The starting design is a 90-residue helical minibinder modelled against tail protein X from Alphaproteobacteria.

Target sequence: MQTYKTKSGEVLDGLIYEVFGYCNDTALAAVYALNQNLADYGPVLPAGLTISLPDTIATTAPNTGTISLWD

Starting binder: SEKEMAILLLVKLIRAYRMLERKKASPEEIAEANKRFVKKIKAFLKEVDLSDEIKDLFKELIEAMKESPSDIEKMYYYIFKILRKVLRSN

Computed backbone of the complex, before any changes:
């Protein structure tokens, strides 16, 4: 588990990309689950929030039972 | 789980709207995307057994997508409303 302190006007998927070099739906979902208060702010985050991040995120995960929404 | 599937759907919607914003999609492009999203959400609601409270929130989102089909800020309002409820449910 690592932490990240937000800058003003950051978007969560962008900060995940900055930390890990990529982002995916599963990673974003995991971060919302770890930091349930983040959903209170909507898509754009204020500066100075401390966010808990996993040490690694999955590179791919085929979701055979999941609806393919955005092909 | 149903909770995890709902969170994943909501995240996919958030990222789709972010992409539409980044590409500066026209109101027509956003409305066309919303038509597809409505179909996907309806299919999800038929396949996944969610509480009545969560289902009703998704139905509110669908109505907003139909009433204001190019208003991304309104879509975020409903998406995050559902996300907060799902995250805090057991």
């Amino acid at each position: 588990m690592q932490t990240y302190k937000t800058k003003s006007g950051e978007v969560l998927d962008g900060l995940i990309y900055e930390v890990f070099g990529y982002c995916n739906d599963t990673a974003l979902a995991a971060v919302y689950a770890l930091n349930q208060n983040l959903a209170d702010y909507g898509p754009v985050l204020p500066a100075g929030l401390t966010i808990s991040l996993p040490d690694t995120i999955a590179t791919t995960a085929p979701n055979t039972g999941t609806i393919s929404l955005w092909d | 789980s149903e909770k995890e599937m709902a969170i994943l759907l909501l995240v996919k919607l958030i990222r789709a709207y972010r992409m539409l914003e980044r590409k500066k999609a026209s109101p027509e492009e956003i409305a066309e995307a919303n038509k597809r999203f409505v179909k996907k959400i309806k299919a999800f609601l038929k396949e996944v057994d969610l509480s009545d409270e969560i289902k009703d929130l998704f139905k509110e989102l669908i109505e907003a997508m139909k009433e204001s089909p190019s208003d991304i800020e309104k879509m975020y309002y409903y998406i995050f409303k559902i996300l907060r409820k799902v995250l805090r449910s057991n």

Binder helix 1 lies along target Asp25, Leu28 and Ala29, with Lys12 and Arg15 forming salt bridges to Asp25. Helix 4 covers the target's surface from Tyr32 to Pro43, while helices 1 and 2 meet target Leu69 and Trp70. All structures and binding effects here come from computation, not measurement.

## Mutant 1

p.Tyr76Phe + p.Leu87Tyr is predicted to weaken binding greatly. Binder position 76 still touches target Pro43 without its hydroxyl. Tyr87 hydrogen-bonds to the backbone of target Ala33 but loses leucine's backbone bond to Gln36. The ring may be too bulky, though neither substitution is tested alone.

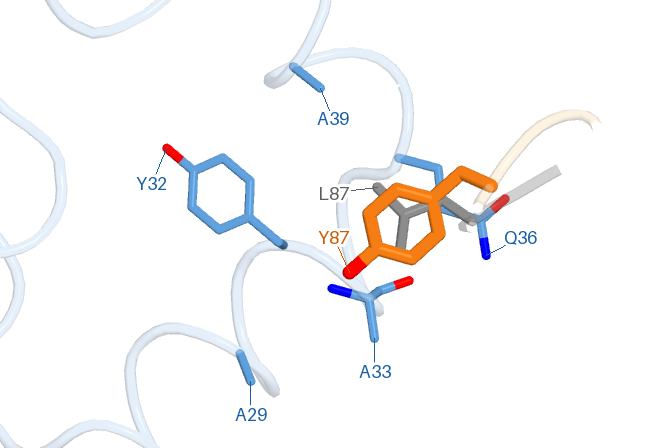
p.Leu87Tyr near target Tyr32, Ala33 and Gln36, with the old side chain gray, the new one orange and target residues blue. These views use one predicted model apiece and draw its polar contacts as dashes; some don't hold up in repeat predictions, and the text doesn't count them.

## Mutant 2

p.Val11Ala + p.Lys39Arg is predicted to strengthen binding and becomes the current lead. Binder Ala11 keeps target Leu28 and Ala29 but releases Asp25 and Tyr32. Binder Ile14 now reaches Leu28 and Tyr32, and binder Arg18 pairs with target Asp13. Since binder position 39 makes no lasting contact, a plausible explanation is that the smaller Ala11 lets helix 1 settle better.

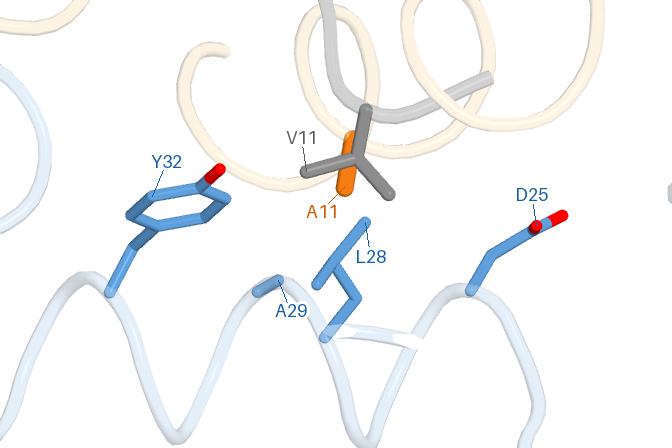
p.Val11Ala beside target Asp25, Leu28, Ala29 and Tyr32.

## Mutant 3

With p.Leu9Phe + p.Tyr76Lys + p.Arg84Lys, predicted binding is essentially unchanged, and the lead stays. Binder position 9 shifts from target Trp70 to Leu69, and Lys76 still meets target Pro43. Lys84 stays against target Ala39 and Asp40 but loses a backbone hydrogen bond. These positions seem tolerant, unless opposing effects cancel.

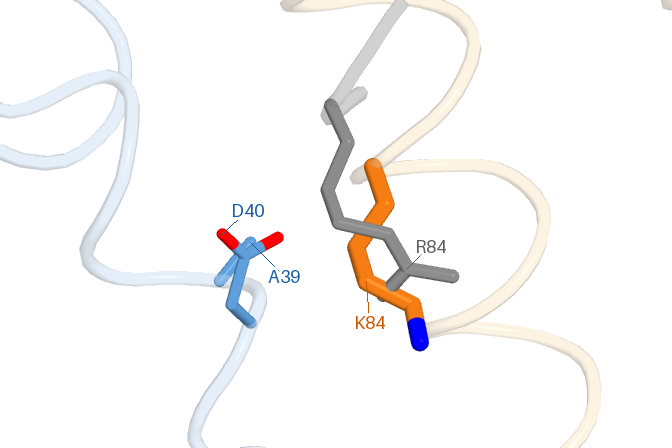
p.Arg84Lys beside target Ala39 and Asp40.

## Mutant 4

A large predicted weakening follows p.Arg15Tyr + p.Arg18Pro + p.Phe80Tyr. The binder loses its salt bridges from Arg15 to target Asp25 and from Arg18 to target Asp13, and proline may distort helix 1. New hydrogen bonds, from Tyr15 to the target Cys23 backbone and Tyr80 to target Tyr32, apparently cannot compensate.

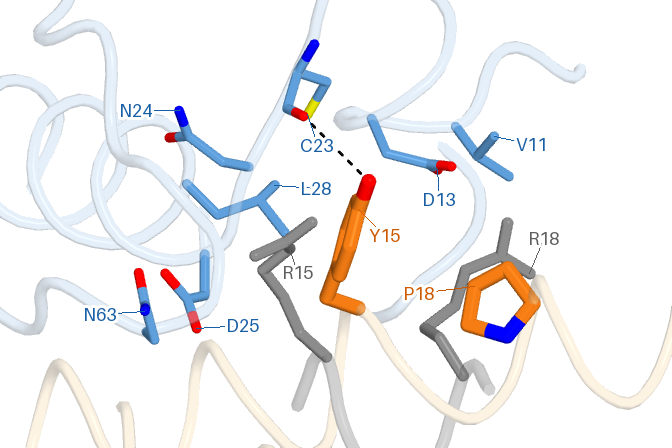
p.Arg15Tyr and p.Arg18Pro near target Val11, Asp13, Cys23 and Asp25.

## Mutant 5

p.Lys40Ala + p.Leu87Ala leaves predicted binding about level and is not kept. Binder Ala40 loses the hydrogen bonds to the target Trp70 and Asp71 backbone but touches Leu69 and Trp70. Ala87 retains only its backbone bond to target Gln36. Meanwhile binder Ile7 and Leu8 gain target Ala33 and Ala29, perhaps offsetting the losses.

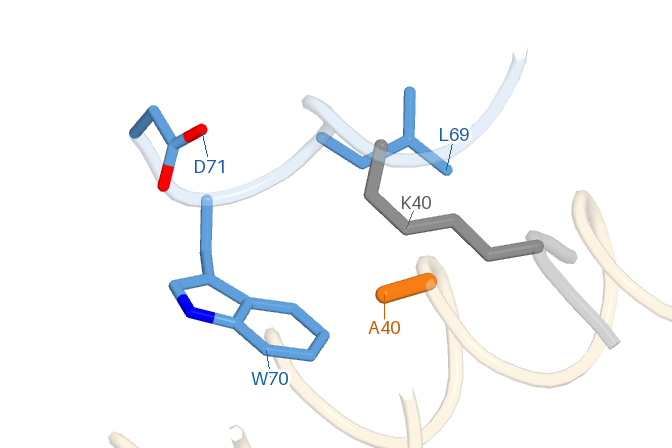
p.Lys40Ala beside target Leu69, Trp70 and Asp71.

## Mutant 6

p.Asp52Glu + p.Ile82Val makes no appreciable difference to predicted binding, so the lead stands. Both substitutions are conservative, and neither binder position has a persistent target contact before or after.

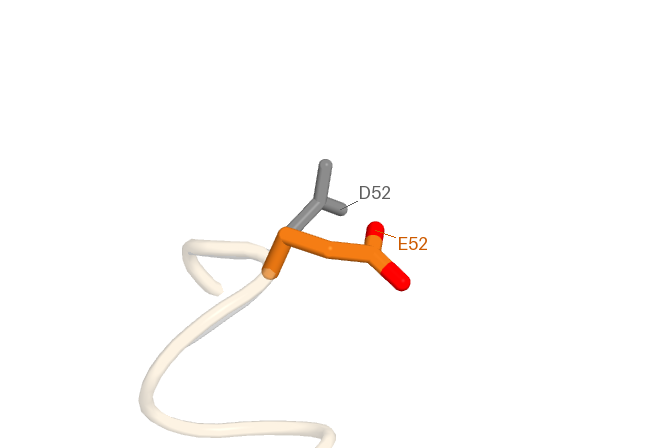
p.Asp52Glu, with the old binder laid onto the new pose and no target residue close enough to draw.

## Mutant 7

p.Phe80Val + p.Leu83Met is predicted to weaken binding sharply. Binder Phe80 spans target Tyr32, Ala39, Gly42 and Pro43, whereas valine reaches only Ala39 and Gly42. Met83 preserves leucine's contacts with target Tyr32 and Ala39, so the missing ring is the likelier cause.

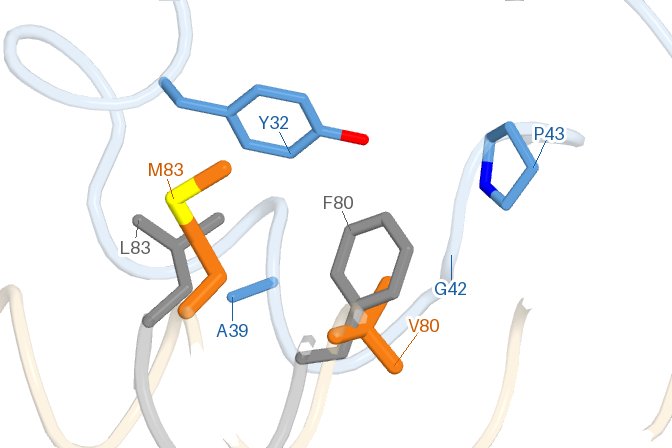
p.Phe80Val and p.Leu83Met against target Tyr32, Ala39, Gly42 and Pro43.

## Mutant 8

For p.Lys12Arg + p.Leu20Val + p.Phe80Leu, the prediction is much weaker binding. Binder Arg12 keeps the salt bridge to target Asp25, and position 20 remains off the interface. Leu80 retains target Tyr32 but misses Pro43. A flat ring may cover this patch better, although the accompanying substitutions could contribute.

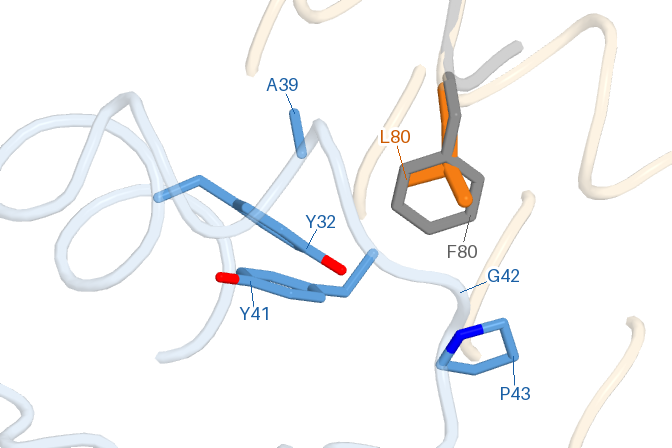
p.Phe80Leu near target Tyr32, Ala39, Gly42 and Pro43.

## Mutant 9

p.Lys40Ala + p.Leu87Ala + p.Arg88Lys is predicted to strengthen binding, and all three join the current lead. Binder Ala40 touches target Leu69, and Ala87 touches Gln36. Lys88 preserves the salt bridge to target Asp40 and adds packing against Asn37, while binder Arg15 gains a bridge to target Asp13.

The two alanines alone were neutral in mutant 5, so lysine makes the difference in this background. Its slimmer tip may fit better beside target Asn37.

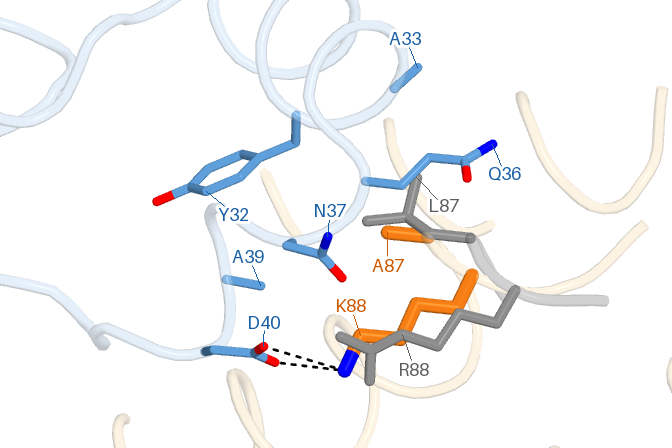
p.Leu87Ala and p.Arg88Lys near target Gln36, Asn37 and Asp40.

## Mutant 10

p.Lys12Arg + p.Arg18Lys is predicted to weaken binding substantially, despite conserving charge. Binder Arg12 still pairs with target Asp25 but trades Trp70 for Thr66. Lys18 keeps target Val11 while losing the Asp13 salt bridge and the Pro43 backbone bond. Arginine's longer, forked end can plausibly serve both partners where lysine cannot.

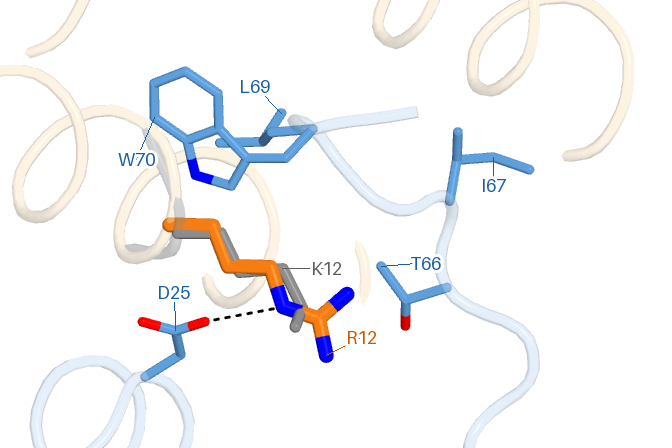
p.Lys12Arg among target Asp25, Thr66, Leu69 and Trp70.

## Mutant 11

Predicted binding falls steeply with p.Leu9Arg + p.Leu13Ile + p.Arg84Lys. Binder Arg9 moves from target Leu69 to Trp70, while Ile13 loses Trp70 and only grazes Leu69. Lys84 keeps its contacts and was tolerated in mutant 3, so disturbed hydrophobic packing by helix 1 is the stronger suspect.

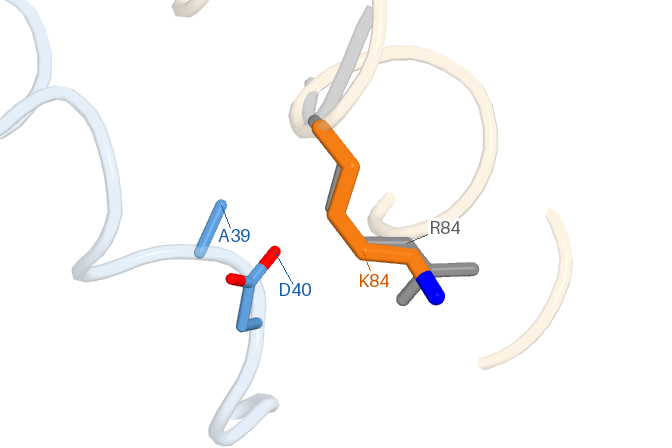
p.Arg84Lys next to target Ala39 and Asp40.

## Mutant 12

p.Ala40Lys + p.Ala87Glu is predicted to weaken binding markedly. Binder Lys40 touches target Trp70 instead of Leu69, without recovering its earlier hydrogen bonds. Glu87 still meets target Gln36 but brings negative charge toward an acidic target. Binder Arg15 also loses target Asp13, suggesting effects beyond the substituted sites.

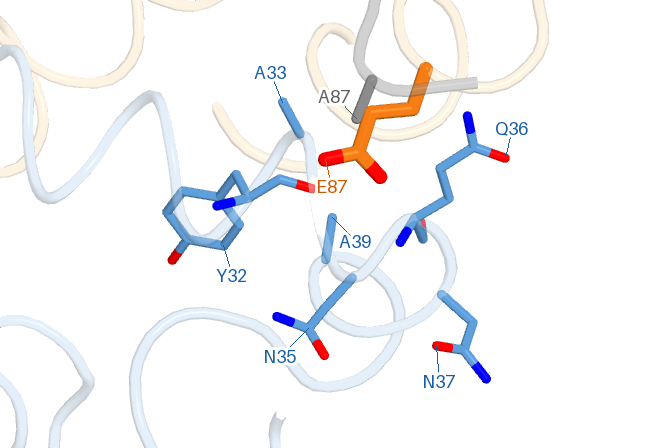
p.Ala87Glu near target Tyr32, Ala33, Gln36 and Asn37.

## Mutant 13

With p.Ala40Tyr + p.Lys88Arg, binding is predicted to be far weaker. Binder Tyr40 exchanges target Leu69 for Trp70, and Arg88 keeps the bridge to target Asp40 but loses the packing on Asn37. This fits the preference for lysine in mutant 9, though tyrosine's bulk may also matter.

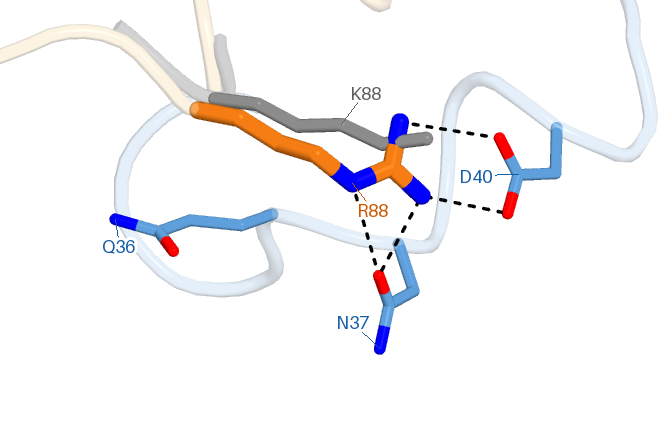
p.Lys88Arg beside target Gln36, Asn37 and Asp40.

## Mutant 14

p.Lys12Thr + p.Leu83Tyr is predicted to weaken binding considerably. Binder Thr12 replaces the salt bridge to target Asp25 with a hydrogen bond and no longer reaches Trp70. Tyr83 adds target Leu38 and bonds to the backbone of Tyr32 and Asn35. The lost charge, or crowding by the ring, may outweigh these gains.

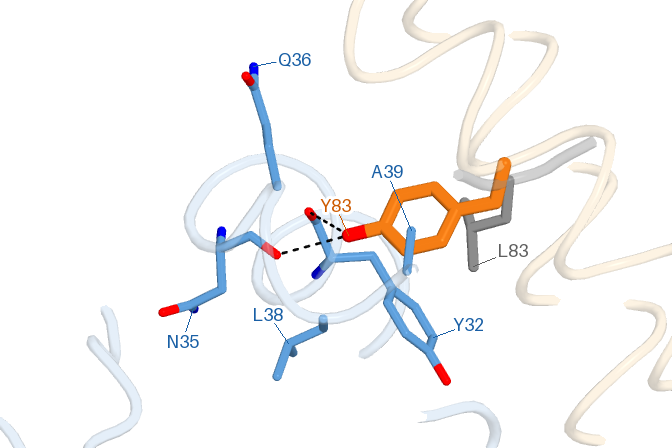
p.Leu83Tyr among target Tyr32, Asn35, Leu38 and Ala39.

## Mutant 15

p.Ala16Phe + p.Leu83Gln brings a severe predicted weakening, and the binder cannot be placed reliably, so its new contacts are unknown. In the lead, binder Ala16 has no regular target partner, and Leu83 lies against target Tyr32 and Ala39. Phenylalanine might disturb the binder's fold, or polar glutamine might suit that hydrophobic patch poorly.

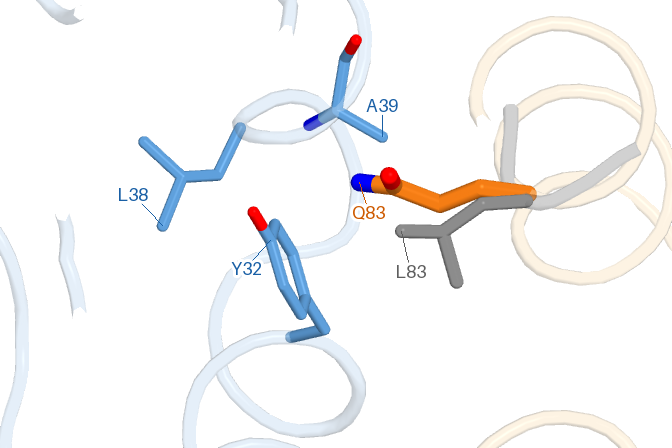
p.Leu83Gln laid onto the earlier design's pose, near target Tyr32, Leu38 and Ala39.

## Mutant 16

p.Arg15Glu + p.Phe37Trp is predicted to weaken binding heavily. Binder Arg15 bridges target Asp13 and Asp25 and bonds to the Cys23 backbone. Glutamate loses these links and sits near Asp13, where repulsion is likely. Binder Trp37 keeps target Trp70 and adds packing and a backbone bond to Leu69, without rescuing the mutant.

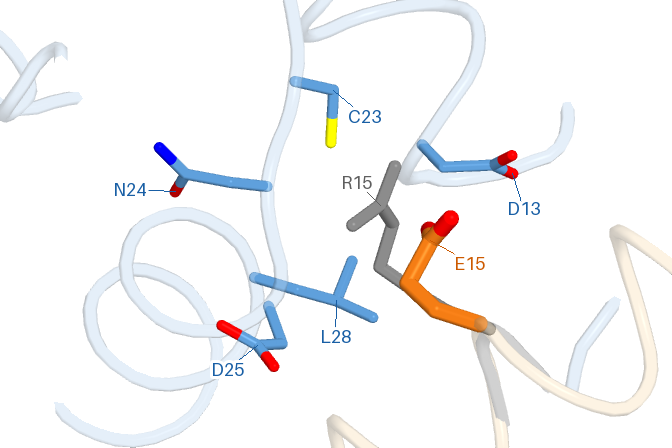
p.Arg15Glu near target Asp13, Cys23, Asp25 and Leu28.

## The design and its target

The best design is mutant 9, carrying p.Val11Ala + p.Lys39Arg + p.Lys40Ala + p.Leu87Ala + p.Arg88Lys. Its interface is modelled with confidence, and it is predicted to bind far more strongly than the starting design.

Final binder: SEKEMAILLLAKLIRAYRMLERKKASPEEIAEANKRFVRAIKAFLKEVDLSDEIKDLFKELIEAMKESPSDIEKMYYYIFKILRKVAKSN

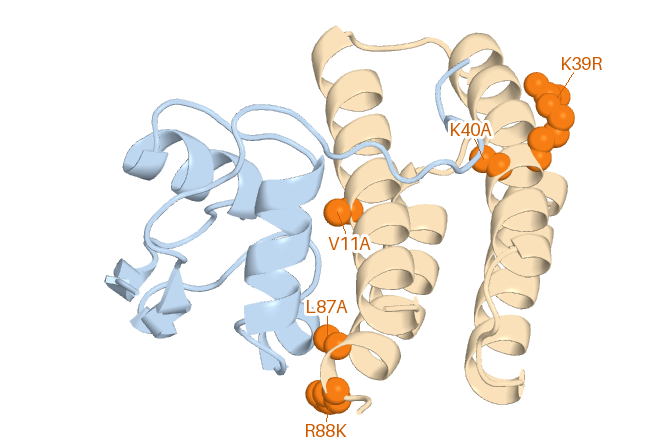
The whole final complex, with the target pale blue, the binder pale orange and side chains that differ from the start as orange spheres.

Because substitutions came in groups, most single-position preferences are inferences. The predictions favor specific positive side chains facing the target's aspartates: binder Lys12 at Asp25, Arg15 between Asp13 and Asp25, Arg18 at Asp13, and Lys88 at Asp40. They also favor hydrophobic cover, with binder Phe80 and Leu83 over the target's Tyr32 and Ala39 patch, and binder Leu9, Leu13 and Phe37 against target Leu69 and Trp70. Small alanines suit binder positions 11, 40 and 87, while 76 and 84 appear more permissive.

The changes to avoid, on these predictions, are acidic residues at binder positions 15 and 87, a smaller side chain at 80, polar groups at 83, and tyrosine at 40 or 87. Lysine and arginine should not be assumed interchangeable, and an extra hydrogen bond is a poor reason to give up a salt bridge or well-fitted packing.